Designing a minibinder against a Methanomicrobiales protein adenylyltransferase

Target, a protein adenylyltransferase from Methanomicrobiales: MPKHSLNKKIRESVIAILEKHGAERIAVFGSYARGEAGKKSDIDLLVRFRTPKSLIQLVQIEDEIKKATHTNVDLVTENAVSPYLAGPIRRDEVVIFG

Starting binder: SLREELKKFFEEQIEEMREVDEADYEVRIAREIIEERRRRRREEEEEDEEEEEKLERFREFLKEVQRKIPRMRRLLRLNMEVIEELMREEEQ

A model of the two together, with the target as the first chain:
Amino acid sequence: MPKHSLNKKIRESVIAILEKHGAERIAVFGSYARGEAGKKSDIDLLVRFRTPKSLIQLVQIEDEIKKATHTNVDLVTENAVSPYLAGPIRRDEVVIFG
Amino acid sequence: SLREELKKFFEEQIEEMREVDEADYEVRIAREIIEERRRRRREEEEEDEEEEEKLERFREFLKEVQRKIPRMRRLLRLNMEVIEELMREEEQ
């Protein structure tokens, strides 16, 4: 059971939006995954996209999510995470799609 | 070889950092252009609610881009540090 995953309705909308943009795997990580997040924290999402996304494209997707769900998310792509960073992130992640 | 692959990955991080810096510069310029357009319209007492709304939405988008830039820089710097350490260990 996820401890501090997104509300079900919000989660479904986030998944739908990200899938529309080519997401193949979506996981919550960071403070939300560990149950340590405050109400003001962005929700960290680790996403594997079928094709690379630019900075602008990532912000456009984040903005679409914010407008649809009133939720602030920070998208990190799997390709942007080095082997050094992957261990801690993956250890606590909660997969919500893929 | 592994060392050559690590060097290629490191060079990719450098190029990505340059792209982030370029985006940062472009966003700063775009925001200044928006503010100048708003200032000129106020001085000339032009009113166009539709145009003002579009400018405000674009300005808010640019603020979101600017907010993400330091997060990306941090990640890129961490990647480069890890790669440098891996290359040092490979020499042993």

All structures and outcomes here are computed by a model, so however plausible, they remain untested by experiment.

Variant 1. I83V is predicted to leave binding essentially unchanged. Neither isoleucine nor valine at this position in the binder's second helix keeps a steady contact with the target, so the missing methyl group probably matters little. The starting design remains the template, meaning the best design so far, on which each new edit is made.

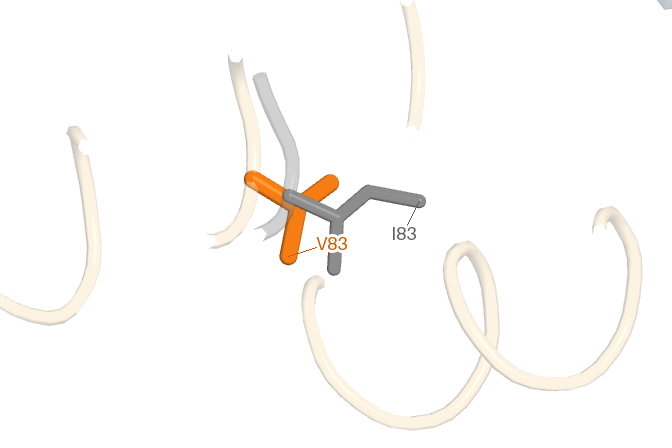
I83V, with no target residue near enough to draw; in the close-ups the old side chain is gray, the new one orange and target residues blue. The close-ups each come from a single predicted structure, whose polar contacts are dashed; the text counts only contacts that most of the models share.

Variant 2. M72N is disfavored by the calculation. The binder's Met72 rests against target Leu55, which the shorter, polar asparagine only grazes. Binder Lys68 also loses target Leu58, binder Leu75 loses target Ala80, and binder Arg71 trades its salt bridge to target Asp42 for one to Asp44. An amide is probably a poor neighbor for this hydrophobic surface, and the template keeps methionine.

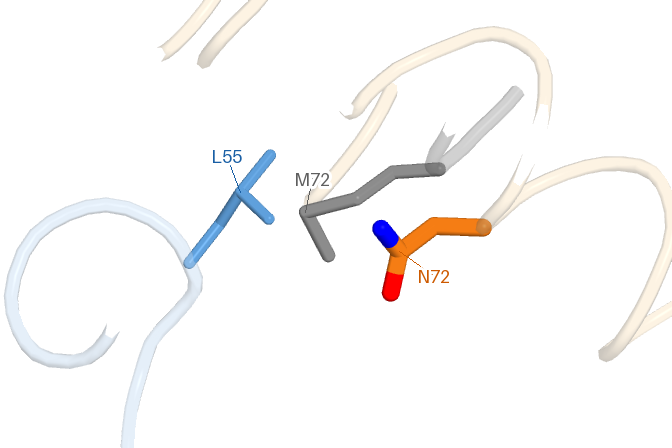
M72N beside target Leu55.

Variant 3. F9E, in the first helix, is predicted to improve binding. Phe9 has no steady target contact, whereas Glu9 lies against the target's loop residue Tyr84. Glutamate may lay its methylene groups along the ring while leaving its charge in water. Binder Met72 loses its contact with target Leu55, so that contact seems dispensable in itself. This variant becomes the template.

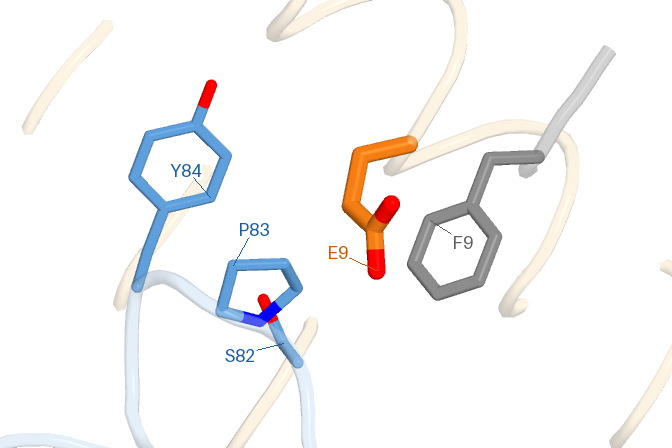
F9E with target Ser82, Pro83 and Tyr84.

Variant 4. The calculation strongly disfavors L75I. In the template, the binder's Leu75 sits against target Ala80 and Val81, but isoleucine only brushes Val76 and Ala80. A new contact between binder Ile69 and target Leu55 does not make up for it. Since the two side chains are isomers, shape is the likely issue: isoleucine branches next to the backbone and presents its bulk differently. Leu75 stays.

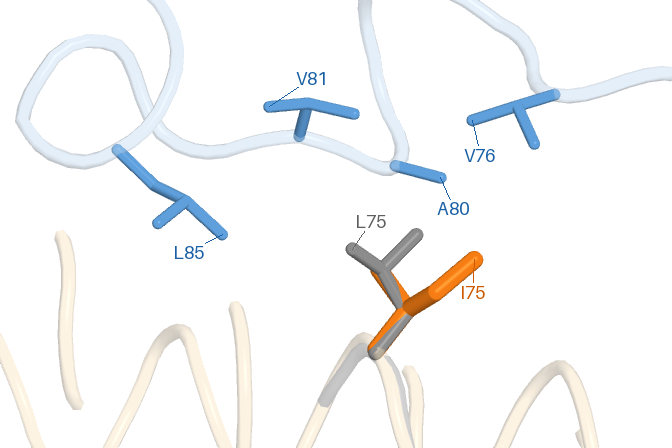
L75I with target Val76, Ala80, Val81 and Leu85.

Variant 5. Together, K8R and V20L are predicted to be advantageous. Position 8 has no steady target contact with either side chain. Leu20, longer than the valine it replaces, just reaches target Leu55, and binder Ile69 and Met72 now settle against that same leucine. Fuller hydrophobic cover of Leu55 is a plausible explanation, although neither first-helix edit can be credited alone. Both go into the template.

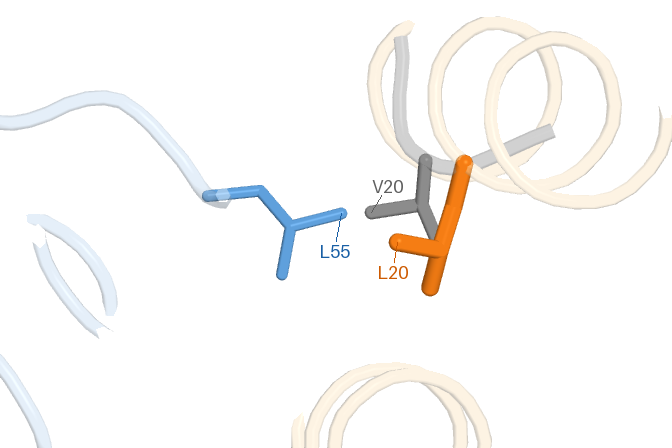
V20L beside target Leu55.

Variant 6. L76Y is favored by the calculation. The binder's Leu76, in the second helix, makes no steady contact with the target, and the larger tyrosine makes only a glancing one with Ala80. The ring may help fill the edge of the interface, but so light a touch does not fully explain the gain. Tyr76 is carried forward.

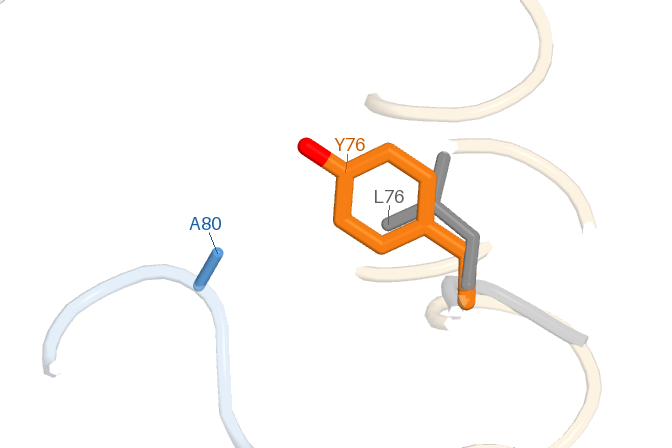
L76Y beside target Ala80.

Variant 7. The pair E56R and I69V is predicted to impair binding severely. Binder position 56 has no steady target contact before or after its charge is reversed. Shortening Ile69 to valine removes its contact with target Leu55, while binder Val65 loses target Ile56 and binder Leu75 loses target Val81. Looser hydrophobic packing may be responsible, though the charge reversal could also contribute. Neither edit is kept.

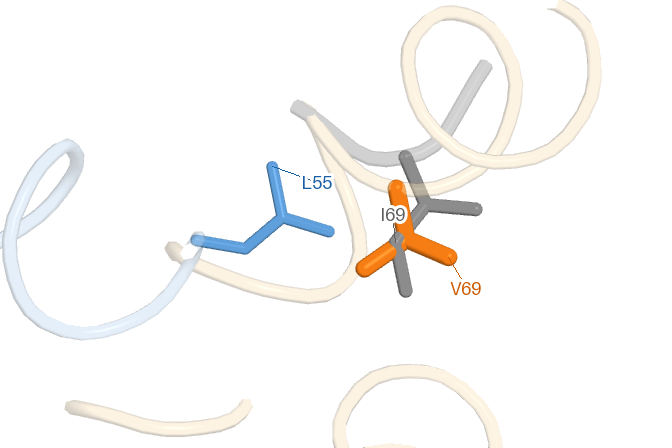
I69V beside target Leu55.

Variant 8. K68A is predicted to be highly damaging. The binder's Lys68, in the second helix, runs its hydrocarbon stem past target Leu55, Leu58, Val59 and Glu62. Its amino group forms salt bridges with target Glu62 and Asp74, and it hydrogen-bonds to the backbone of target Leu75. Alanine offers neither the reach nor the charge, and the model can no longer place the binder reliably. Lysine stays.

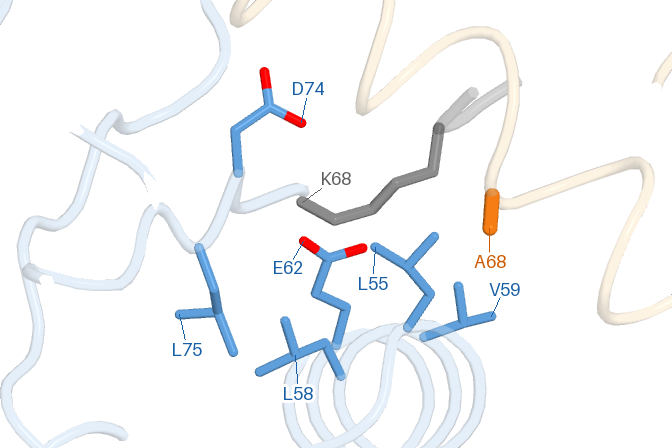
K68A with target Leu55, Leu58, Val59, Glu62, Asp74 and Leu75.

Variant 9. With L2Y, predicted binding stays about the same. Leu2, at the start of the binder's first helix, skims target Tyr84, and tyrosine makes fuller contact with it. The extra contact brings no clear benefit, perhaps because a helix end is mobile and exposed. The template keeps leucine.

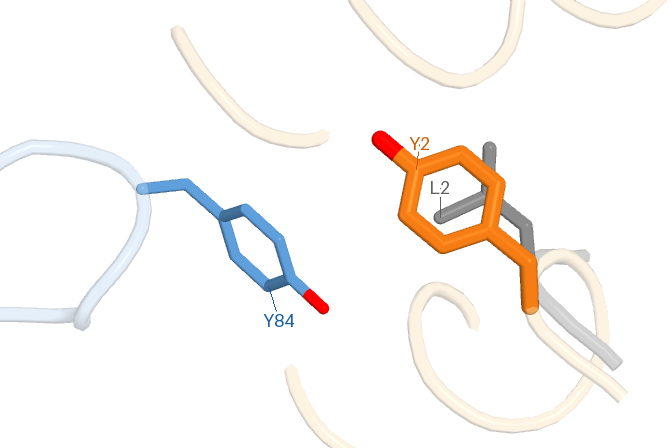
L2Y beside target Tyr84.

Variant 10. L86V is predicted to be tolerated, with no clear gain. Leucine and valine both lean on target Tyr84 from the far end of the binder's second helix, suggesting that a smaller hydrophobic group is enough here. The edit is not adopted.

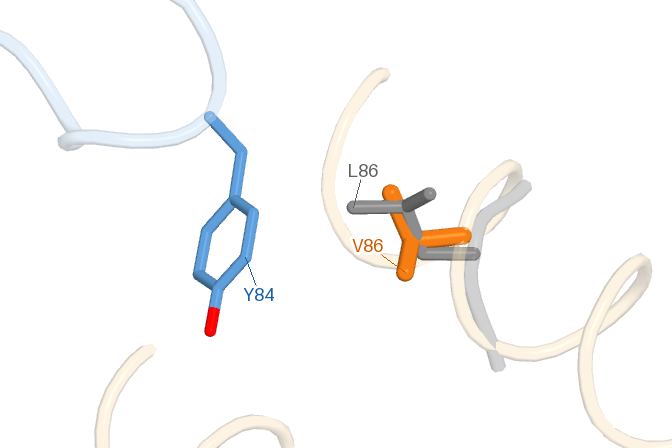
L86V beside target Tyr84.

Variant 11. K68W is heavily disfavored by the calculation. No dependable arrangement of the complex emerges. Tryptophan has ample hydrophobic surface, but it is rigid, broad and uncharged, so it presumably cannot thread past target Leu55 and Val59 or replace the salt bridges to Glu62 and Asp74. The template is unchanged.

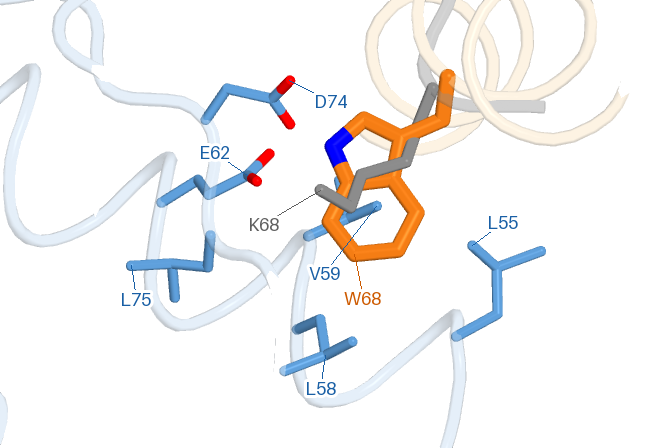
K68W, laid onto the template's pose, with target Leu55, Leu58, Val59, Glu62, Asp74 and Leu75.

Variant 12. L75K is predicted to impair binding greatly. The new lysine leaves target Ala80 and Val81, lying instead against Val76 and forming a salt bridge with Asp74. Further along, binder Asn79 loses its hydrogen bond to the backbone of target Ser82, and binder Val82 shifts from target Tyr84 to Leu85. The added ion pair apparently cannot repay the disturbed fit along this stretch. Leu75 is retained.

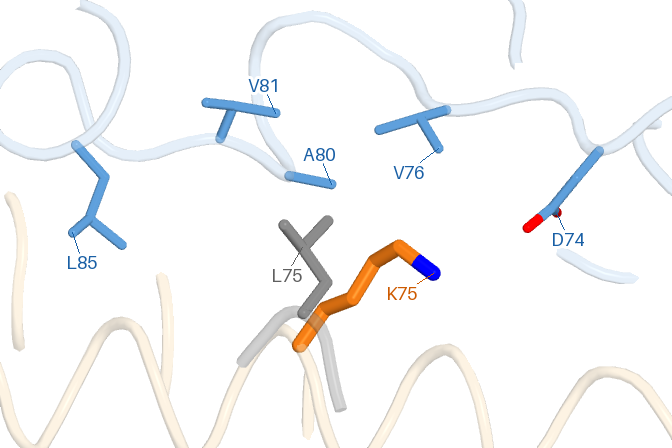
L75K with target Asp74, Val76, Ala80, Val81 and Leu85.

Variant 13. For K68Q, the calculation predicts a large loss of binding. Glutamine makes only faint contact with target Leu55, Val59 and Glu62, and the lysine's salt bridges and backbone hydrogen bond are gone. Binder Glu64 now meets target Val59 and comes close to the like-charged Glu62, while binder Arg71 loses its salt bridge to target Asp42. Taken with alanine and tryptophan, this suggests the site needs length, flexibility and positive charge together. Lys68 remains.

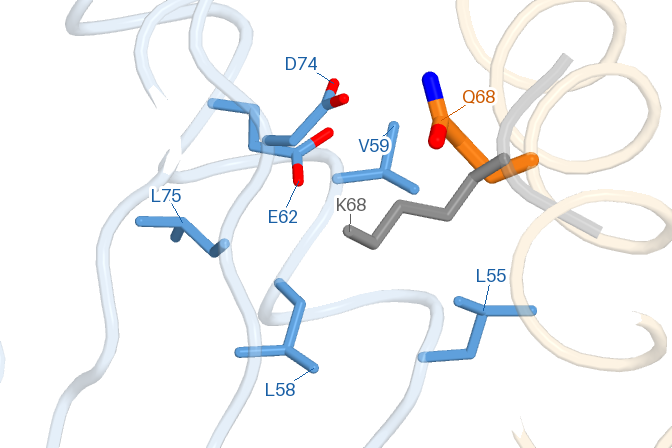
K68Q with target Leu55, Leu58, Val59, Glu62, Asp74 and Leu75.

Variant 14. Combining A23G and L75V is predicted to be very damaging. The template's Ala23 lightly touches target Leu55 and its Leu75 meets target Ala80 and Val81, but the variant's position on the target is too uncertain to assign contacts. Glycine may weaken the first helix, and valine may be too short to stand in for leucine. The two effects cannot be separated, and both edits are dropped.

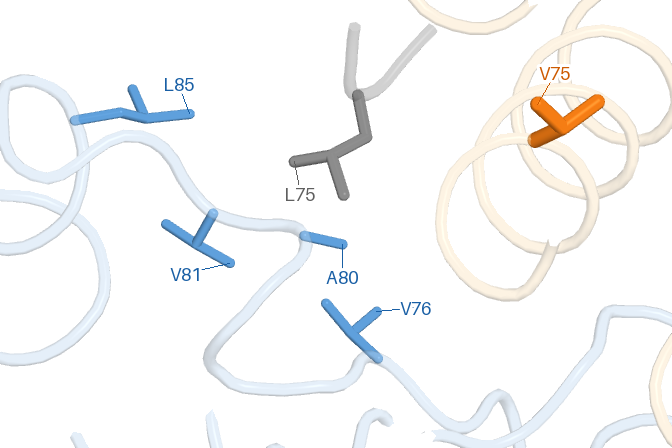
L75V, laid onto the template's pose, with target Val76, Ala80, Val81 and Leu85.

Variant 15. E64M with L75I is predicted to be roughly neutral. Binder Glu64 only skirts target Val59 and Lys66, whereas methionine lies against Val59 and Asp63. Ile75 contacts target Val76 instead of Ala80 and Val81, and binder Leu78 picks up target Leu85. Methionine may offset a cost of isoleucine, but the template has also changed since variant 4, so this is uncertain. Neither edit is adopted.

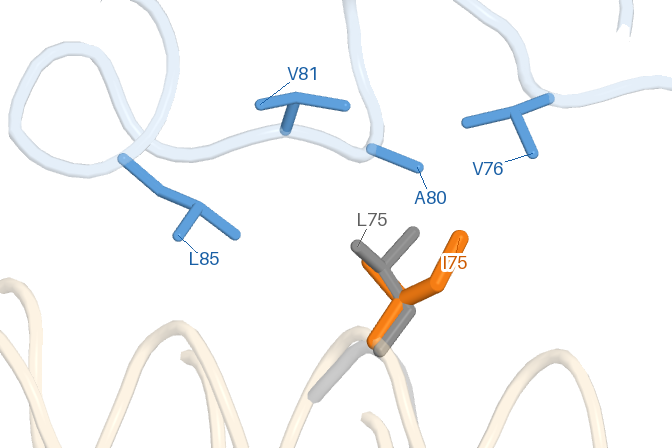
L75I, made alongside E64M, with target Val76, Ala80, Val81 and Leu85.

Variant 16. The calculation disfavors I69V combined with L75I. Ile75 again moves to target Val76, and binder Leu78 again reaches target Leu85. This time Met64 is absent, and Val69 keeps only a marginal contact with target Leu55. Thinner cover of Leu55 would be consistent with variant 7, though I69V is not isolated in either case. The template stands.

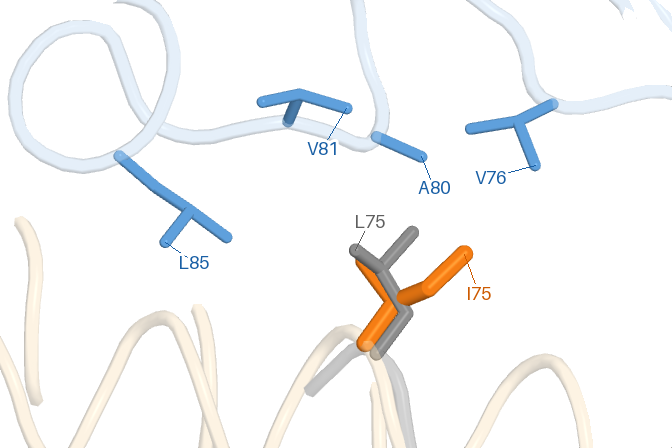
L75I, made alongside I69V, with target Val76, Ala80, Val81 and Leu85.

Variant 17. L6E is predicted to impair binding. Glutamate at this first-helix position still contacts target Tyr84, as leucine does, and binder Glu9 and Ile83 gain contact with the ring too. However, binder Val65 and Ile69 both lose target Leu55. The charge may shift how the helices sit, at the expense of the hydrophobic patch. Leu6 is kept.

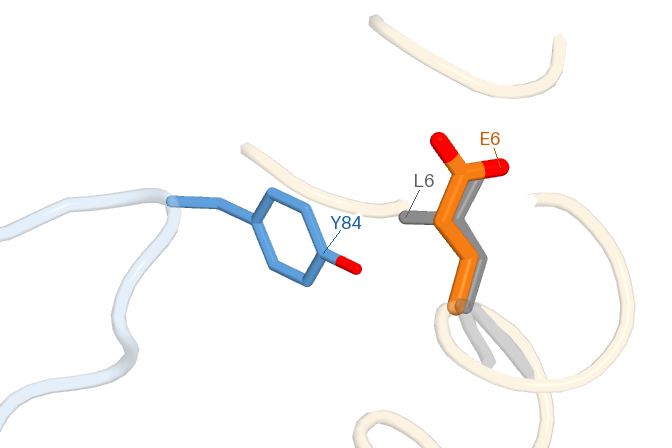
L6E beside target Tyr84.

The best design overall is variant 6, which carries K8R, F9E, V20L and L76Y. It is predicted to bind far better than the starting design, and its interface is modelled with confidence.

Final binder: SLREELKREFEEQIEEMRELDEADYEVRIAREIIEERRRRRREEEEEDEEEEEKLERFREFLKEVQRKIPRMRRLYRLNMEVIEELMREEEQ

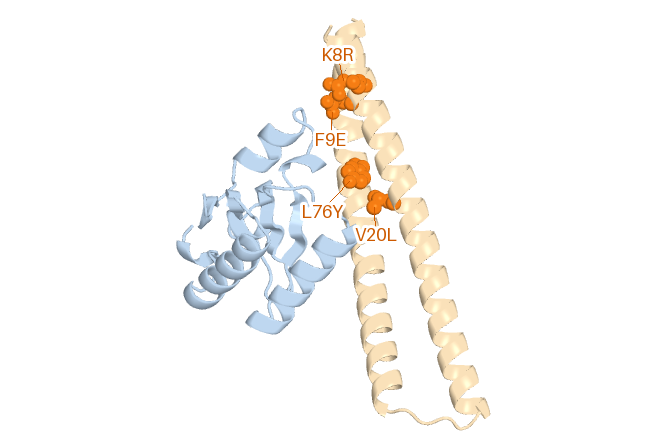
The final complex, with the target pale blue, the binder pale orange and the side chains that differ from the start as orange spheres.

The predictions favor a binder anchored by lysine at position 68, which crosses the target's hydrophobic helix face to reach Glu62, Asp74 and the Leu75 backbone. Around it, binder Phe61, Val65 and Ile69 supply hydrophobic cover for target Leu55, Ile56 and Val59, while binder Arg67 and Arg71 pair with target Asp42. Leucine is the preferred side chain tried at binder position 75, against target Ala80 and Val81, and binder Asn79 hydrogen-bonds to the backbone of target Ala80 and Ser82.

Target Tyr84 is flanked by binder Glu5, Leu6, Val82 and Leu86, with valine also tolerated at 86; adding contact with this ring does not reliably help. The calculation also favors glutamate at binder position 9, tyrosine at 76, and Arg8 with Leu20 as a pair, although none holds a firm target contact in the final model.

On these predictions, avoid small, bulky or neutral replacements for binder Lys68, a charge at 75 or 6, and a short polar residue at 72. Be wary of β-branched residues at 75, and of combinations that shorten Ile69 and thin the cover over target Leu55.